# Designing a minibinder for a Mucilaginibacter DUF1735 protein

The target is a DUF1735 domain-containing protein from Mucilaginibacter.

Target sequence: MKKLVYLILLSTALLSASCSKKPICCVLPPPVLVAAQKNGVAWELPIIKSTRSSTNDIFISTVGPQLLNTAKDSLSINLTYTGIGSYTPSNANVSYTAFTNGVKTTYELDPSFENTINITSFAVLHNGATTNPDPTEMTATFNLRFTNPDHTTTVSLLNGKFTAYLSN

Starting binder: MEEYRRRFRELVARYADPEDPEIVESFREVLDLMNEYVESDPNVSKSPFLLQQMERNAEYLLEKQREQLQAARAARQ

Predicted starting complex, target first:
Amino acid sequence: MKKLVYLILLSTALLSASCSKKPICCVLPPPVLVAAQKNGVAWELPIIKSTRSSTNDIFISTVGPQLLNTAKDSLSINLTYTGIGSYTPSNANVSYTAFTNGVKTTYELDPSFENTINITSFAVLHNGATTNPDPTEMTATFNLRFTNPDHTTTVSLLNGKFTAYLSN
Amino acid sequence: MEEYRRRFRELVARYADPEDPEIVESFREVLDLMNEYVESDPNVSKSPFLLQQMERNAEYLLEKQREQLQAARAARQ
Repeated sequence: MKKLVYLILLSTALLSASCSKKPICCVLPPPVLVAAQKNGVAWELPIIKSTRSSTNDIFISTVGPQLLNTAKDSLSINLTYTGIGSYTPSNANVSYTAFTNGVKTTYELDPSFENTINITSFAVLHNGATTNPDPTEMTATFNLRFTNPDHTTTVSLLNGKFTAYLSN
Repeated sequence: MEEYRRRFRELVARYADPEDPEIVESFREVLDLMNEYVESDPNVSKSPFLLQQMERNAEYLLEKQREQLQAARAARQ
């Protein structure tokens, strides 16, 4: 009896994990993506790590869905949370890297651009479990511009937005 | 902890393509980062919510990488 029920539950879980076709019993959270206009083209990257330290140091890293380092983007944000509002390069560190044809380029923020990250919400989620740590939900927008070290290539990430779930 | 490594391997196996074994290799760096995050942060491994989020994002990446591999294969044909 229980082994048969176990098999049925396992099959249902596999269906929900493997497809966008909605089994009625399985509700997956949406993917957590950083989205923006990259040089005027829609662009998005999933968040793979998002942490909040005891001193409110926030770290967010992303990775692009690219093959074998040939065109892999990454955006990383490191800032100390001091409240809802705007953060600039004076109190937020942002890094953008990309691989093109196997060559990694680390971009620098363009100091002539008004680079901003705006934290719009920041709240601990209460998930009902008394033994599990509660993550922090942070929502932000941003406008960022980067240049390669030679200043020959510009990457603009405009109208950026994301929601992150920070491990505490 | 070992359960998370198994869950990620099972997720990758669902997207495996015998004609393109590179999908597992191309995702390996991301899997290492995600496993390191779970293993180094007990607040992640104890949170079903965060683990589901990580699995969903891993699935999204695998879907996109499979699409890129299939497009590259079609271009070679």

Every structure and binding effect here comes from computation rather than experiment.

## Binder helices 2 and 4

What does E22V+V30I+Y37N do to the starting binder?

Prediction: affinity is about unchanged. Binder Y37 lies against target K49 and T51 and hydrogen-bonds to S167 and the S50 backbone, whereas the shorter N37 bonds to the target's I48 backbone. I30 loses valine's contact with target V63, while V22 settles against target L68. Gains and losses may cancel, and the start remains the parent sequence.

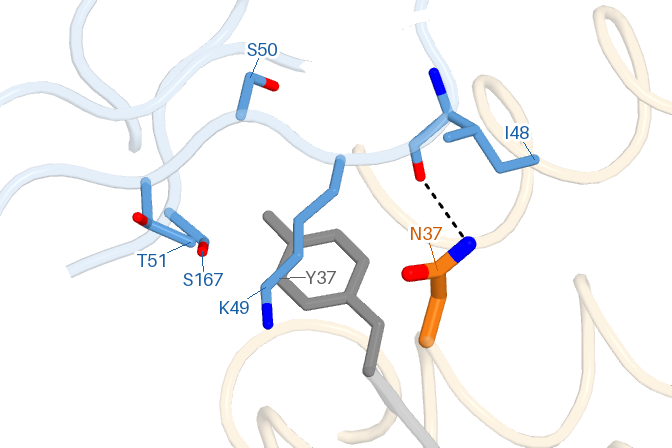
Y37N beside target I48, K49, S50, T51 and S167, with the old side chain gray, the new one orange and target residues blue. Dashes in these pictures mark polar contacts in a single prediction; the text goes by what most predictions agree on, which may be fewer bonds.

How does the mutant F49L+Q68N compare?

Prediction: binding is much the same, so the parent sequence stays. In helix 4, leucine hardly reaches target L125, P135 and Y165, which the F49 ring covers. N68 still touches target L67 but loses glutamine's backbone hydrogen bonds, and the binder shifts. The contacts don't explain why these losses are tolerated.

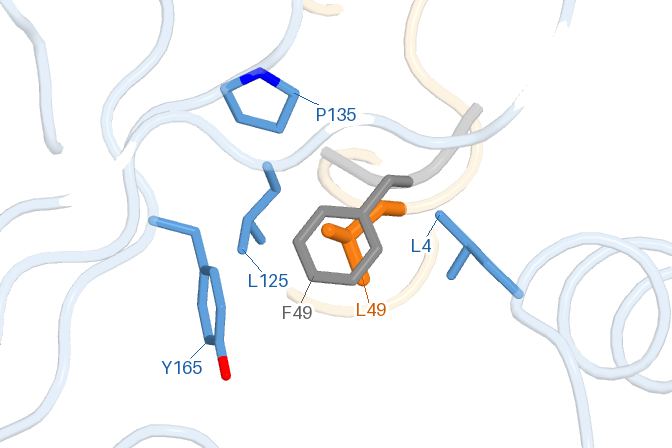
F49L with target L125, P135 and Y165.

What about S47Y+Y60F?

Prediction: the mutant is far less likely to bind, with no reliable placement on the target, and is dropped. Binder Y60 rests on target P31, L33 and P46 and hydrogen-bonds to E44; phenylalanine lacks the hydroxyl for that bond. Loop residue S47 has no lasting target contact, but a bulky replacement could disturb the approach to helix 4. Either swap may be responsible.

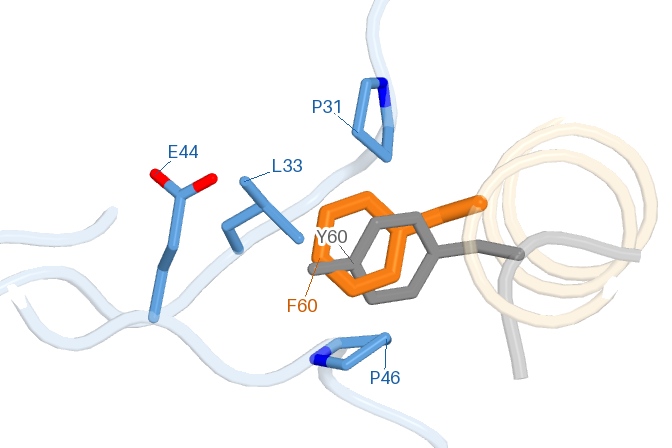
Y60F with target P31, L33, E44 and P46.

How does E36D+Y37R+Q53L fare?

Prediction: affinity is higher, and this mutant becomes the parent sequence. D36 forms a salt bridge with target K49 that E36 does not. R37 retains tyrosine's hydrogen bonds to target S50 and S167 and adds one to the I48 backbone. L53 meets target P29, V32 and Y165 just as glutamine does, but plausibly suits that nonpolar patch better. No swap can be credited alone.

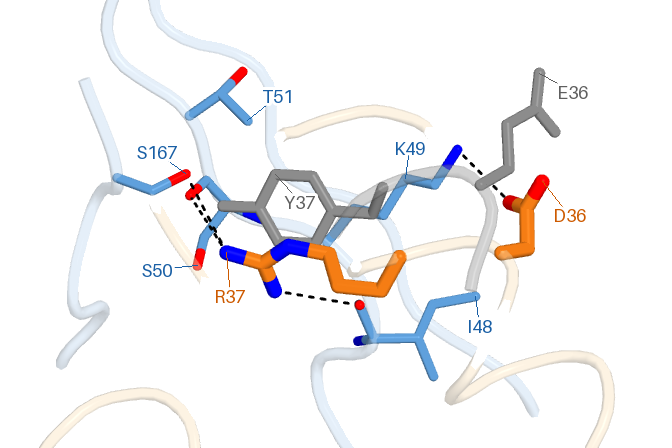
Y37R and E36D with target I48, K49, S50, T51 and S167.

## The target's proline stretch and 65–68 loop

What follows from R6L+N43L+R56V?

Prediction: the swaps diminish binding and are discarded. Binder R56 stretches along target L28, P29 and P31, hydrogen-bonding to the P29 backbone; short V56 reaches only P31. L43 cannot make asparagine's bond to the target's N168 backbone, and position 6 has little contact either way. The binder also shifts, breaking its E29 salt bridge to target K72. Lost polar anchors may explain the decline.

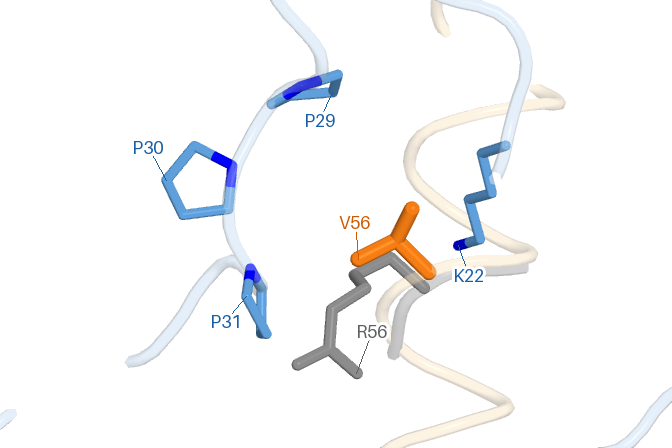
R56V near target P29, P30 and P31, with the old binder laid onto the new pose.

And E25D+S26E, in helix 2?

Prediction: affinity is lower, so the parent sequence stands. Position 25 has no stable target contact, and position 26 only grazes target L67 and L68, before and after. As the binder shifts, its M34 gains target I48 and its L61 loses target V63. A new charge beside leucines may be unwelcome, but the contacts give no clear cause.

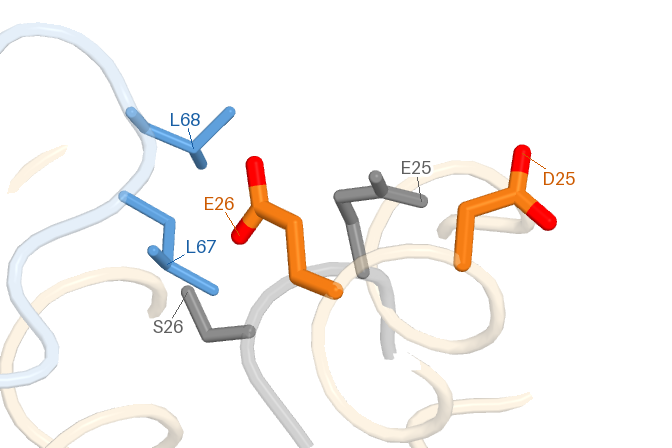
S26E and E25D near target L67 and L68.

What happens with R14I+Q65F?

Prediction: the pair boosts binding and is carried forward. Neither new side chain holds a steady target contact, and F65 even gives up glutamine's contact with target L67. The binder repositions: its M34 meets target I48, and its R37 trades the bond to that residue's backbone for another to target S50. Any benefit is probably indirect.

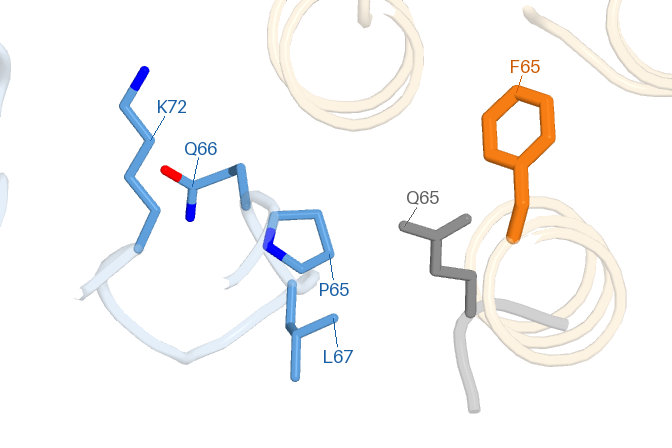
Q65F near target P65, Q66, L67 and K72.

Does N35I+R66K+A71L change anything?

Prediction: this mutant is more likely to bind and takes over as the parent sequence. Binder positions 35 and 66 make no lasting target contact, and L71, like alanine, merely brushes target L68. Binder E22 newly touches target Q66. Isoleucine may favor helix 2 more than asparagine does, though the contacts leave the gain largely unexplained.

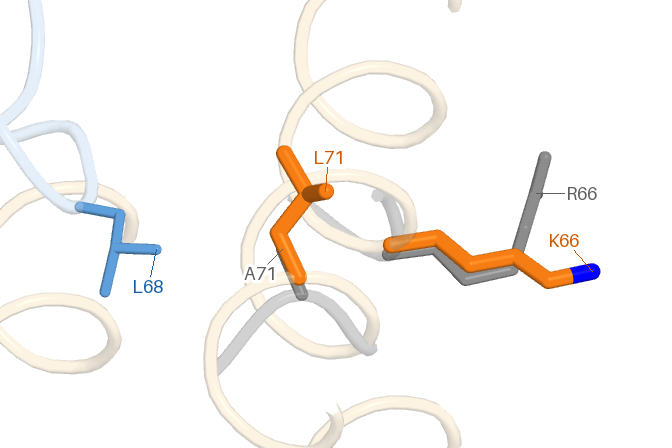
A71L and R66K, with target L68.

## The nonpolar patches and their polar borders

Where does F27W+F49M+A72Q lead?

Prediction: binding weakens, and the swaps are not kept. W27 preserves phenylalanine's contacts with target P65 and L67 and adds a bond to the Q66 backbone, while position 72 still skims target L68. M49 holds target L125 but loses P135 and Y165. Since leucine at 49 also loosens that patch without a predicted penalty, methionine cannot simply take the blame.

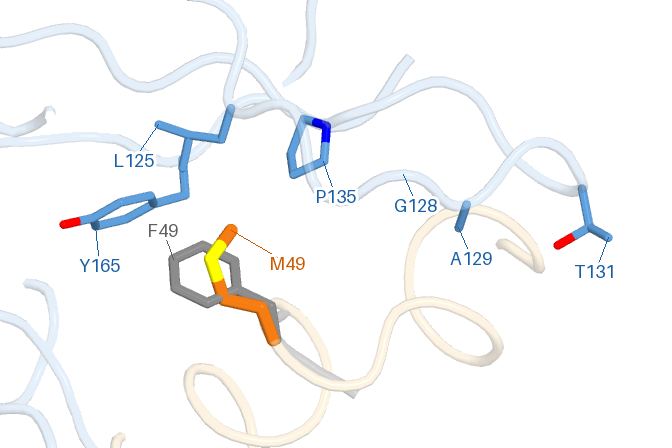
M49 replacing F49 near target L125, P135 and Y165.

What is the effect of R37Q+Y60W?

Prediction: affinity holds roughly level, leaving the parent sequence in place. Q37 stays against target K49 but loses arginine's bonds to S50 and S167. W60 keeps target P31 and L33, adds P46 and still hydrogen-bonds to E44, presumably through its ring NH. The broader ring may offset the lost bonds.

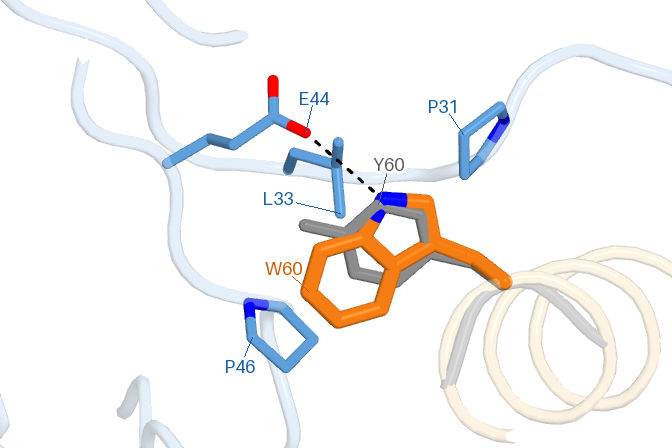
Y60W with target P31, L33, E44 and P46.

How about E29Q+D41L+N57M?

Prediction: affinity falls sharply, no dependable pose emerges, and the mutant is rejected. Binder N57 hydrogen-bonds to the backbone of target V32 and I47, which methionine cannot reproduce. Q29 removes the charge that pairs with target K72, while D41 only brushes target S167. Burying backbone groups without a partner is a plausible cost, though N57M is not tested alone.

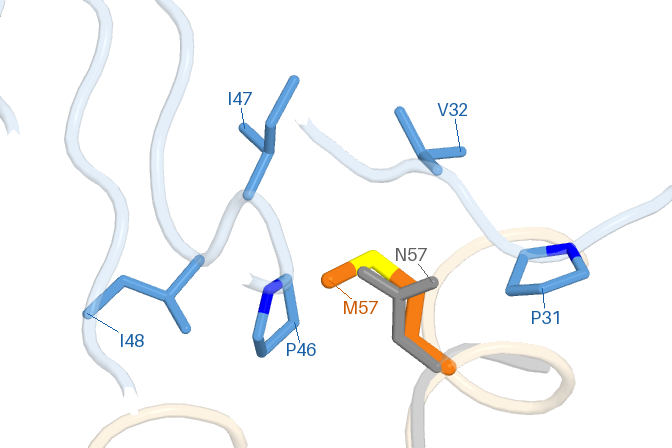
N57M, laid onto the parent's pose, with target P31, V32, P46, I47 and I48.

What does the model make of L33E+S47Q?

Prediction: binding is greatly diminished, with no trustworthy complex, so neither swap stays. Binder L33 nestles against target I48 and V63, where a glutamate would face nonpolar side chains unable to balance its charge. The loop swap at 47 may also contribute.

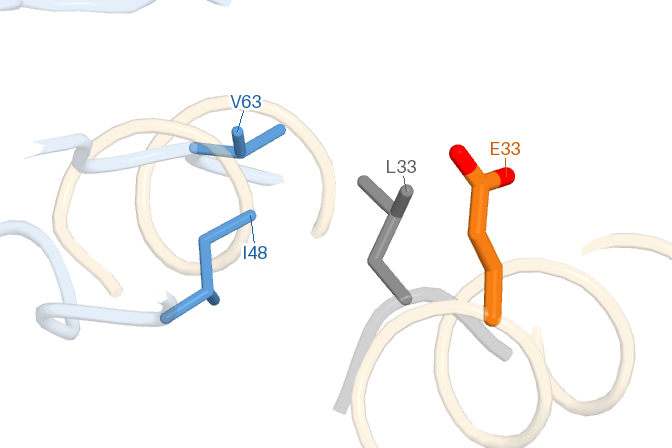
L33E, laid onto the parent's pose, with target I48 and V63.

How does V30T+L53F+L71A perform?

Prediction: affinity drops, and the parent sequence is retained. T30 still meets target P65, F53 still meets target P29, V32 and Y165, and the restored A71 still grazes target L68. Binder I23 loses target L68. With contacts so similar, a hydroxyl beside proline or a crowded ring is only a possible explanation.

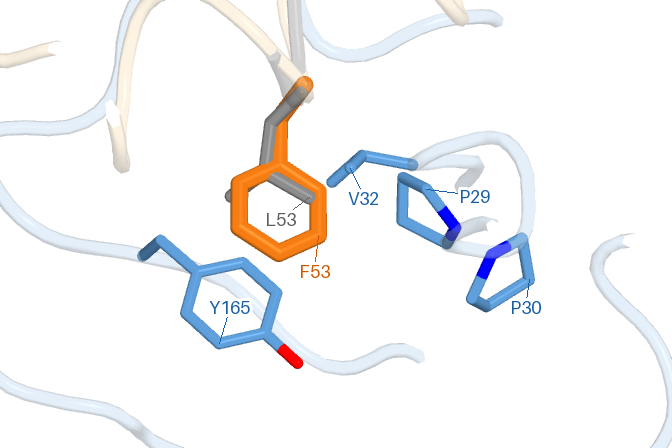
L53F with target P29, P30, V32 and Y165.

## Along helix 4 and its neighbors

What comes of S47Q+P48W+A75V?

Prediction: the mutant is much less likely to bind, has no convincing pose, and is set aside. Binder P48 lightly touches target T130, and A75 lightly touches target L68, so little direct contact is at stake. Serine and proline often help start a helix, and replacing them may unsettle helix 4.

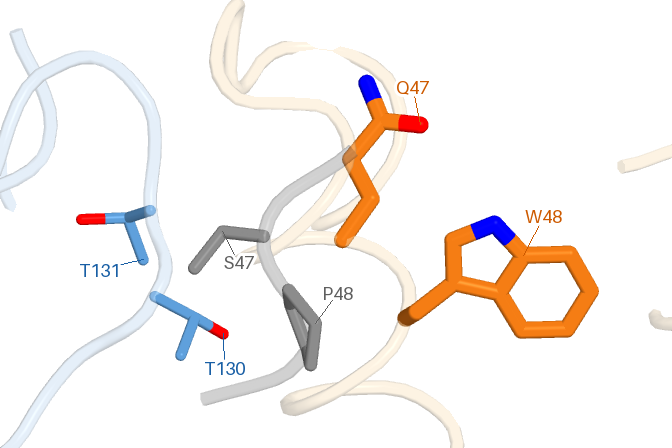
P48W and S47Q, laid onto the parent's pose, near target T130 and T131.

What does E59D+Y60K bring?

Prediction: far lower affinity and no credible placement, so the parent sequence remains. Binder E59 has no steady target contact. Lysine at 60 could in principle pair with target E44, but offers no ring to cover P31 and L33. Taken with the phenylalanine and tryptophan mutants, this suggests a need for both a ring and a hydrogen-bond donor.

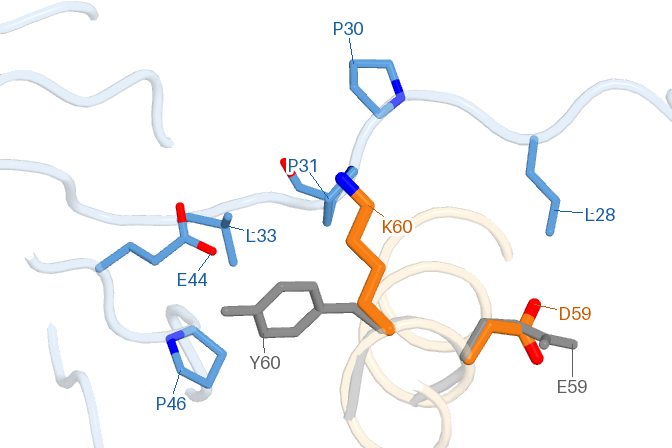
Y60K and E59D, laid onto the parent's pose, with target P31, L33, E44 and P46.

What about E22D+Q68E?

Prediction: the swaps strongly diminish binding, leave the pose uncertain, and are not adopted. Binder E22 touches target Q66, which aspartate may not reach. Binder Q68 lies on target L67 and bonds to the L68 backbone. Because neutral asparagine is tolerated at 68 in an earlier mutant, the added charge is a likelier culprit than the lost bond.

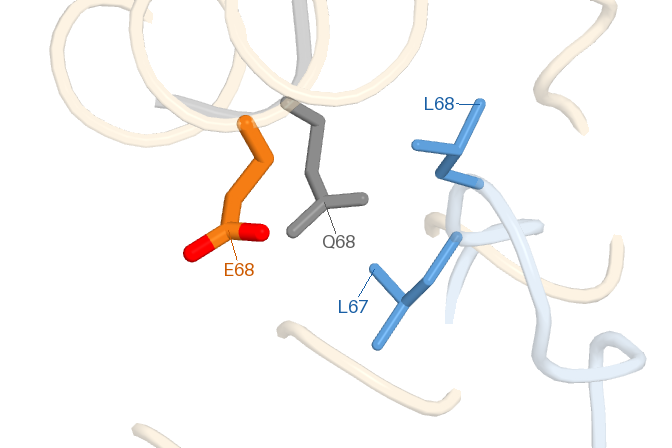
Q68E, laid onto the parent's pose, with target L67 and L68.

## The whole interface

The best design carries R14I+N35I+E36D+Y37R+Q53L+Q65F+R66K+A71L. Its modelled interface is confident, and its predicted affinity is far higher than the start's.

Final binder: MEEYRRRFRELVAIYADPEDPEIVESFREVLDLMIDRVESDPNVSKSPFLLQLMERNAEYLLEKFKEQLQLARAARQ

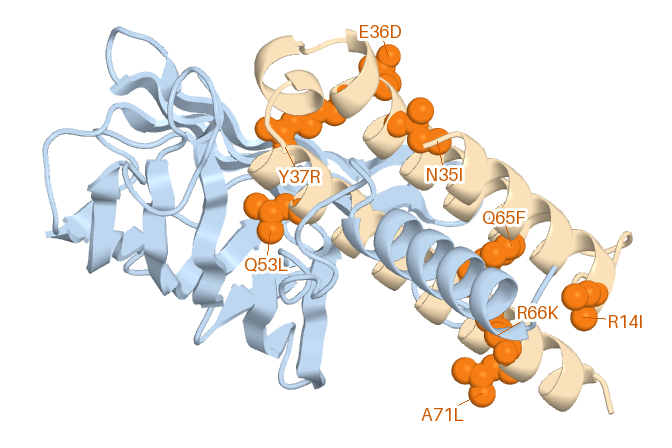
The final complex, target pale blue and binder pale orange, with side chains that differ from the start as orange spheres.

What does this target want? The predictions favor nonpolar binder side chains on its nonpolar patches: L33 and M34 on target I48, F27 and V30 on target P65, F49 and L50 on target P135 and Y165, and L53 between target P29, V32 and Y165.

They also favor polar anchors: binder N57 and R56 for the target's backbone, E29 for target K72, and tyrosine or tryptophan at 60 for target E44. Arginine at 37 reaches target S50 and S167, though that position tolerates several polar side chains.

Most swaps come in groups, so the warnings are tentative. The predictions argue against acids at binder positions 26, 33 and 68, against stripping the donor or ring from 60, against nonpolar replacements at 56 and 57, and against disturbing S47 and P48.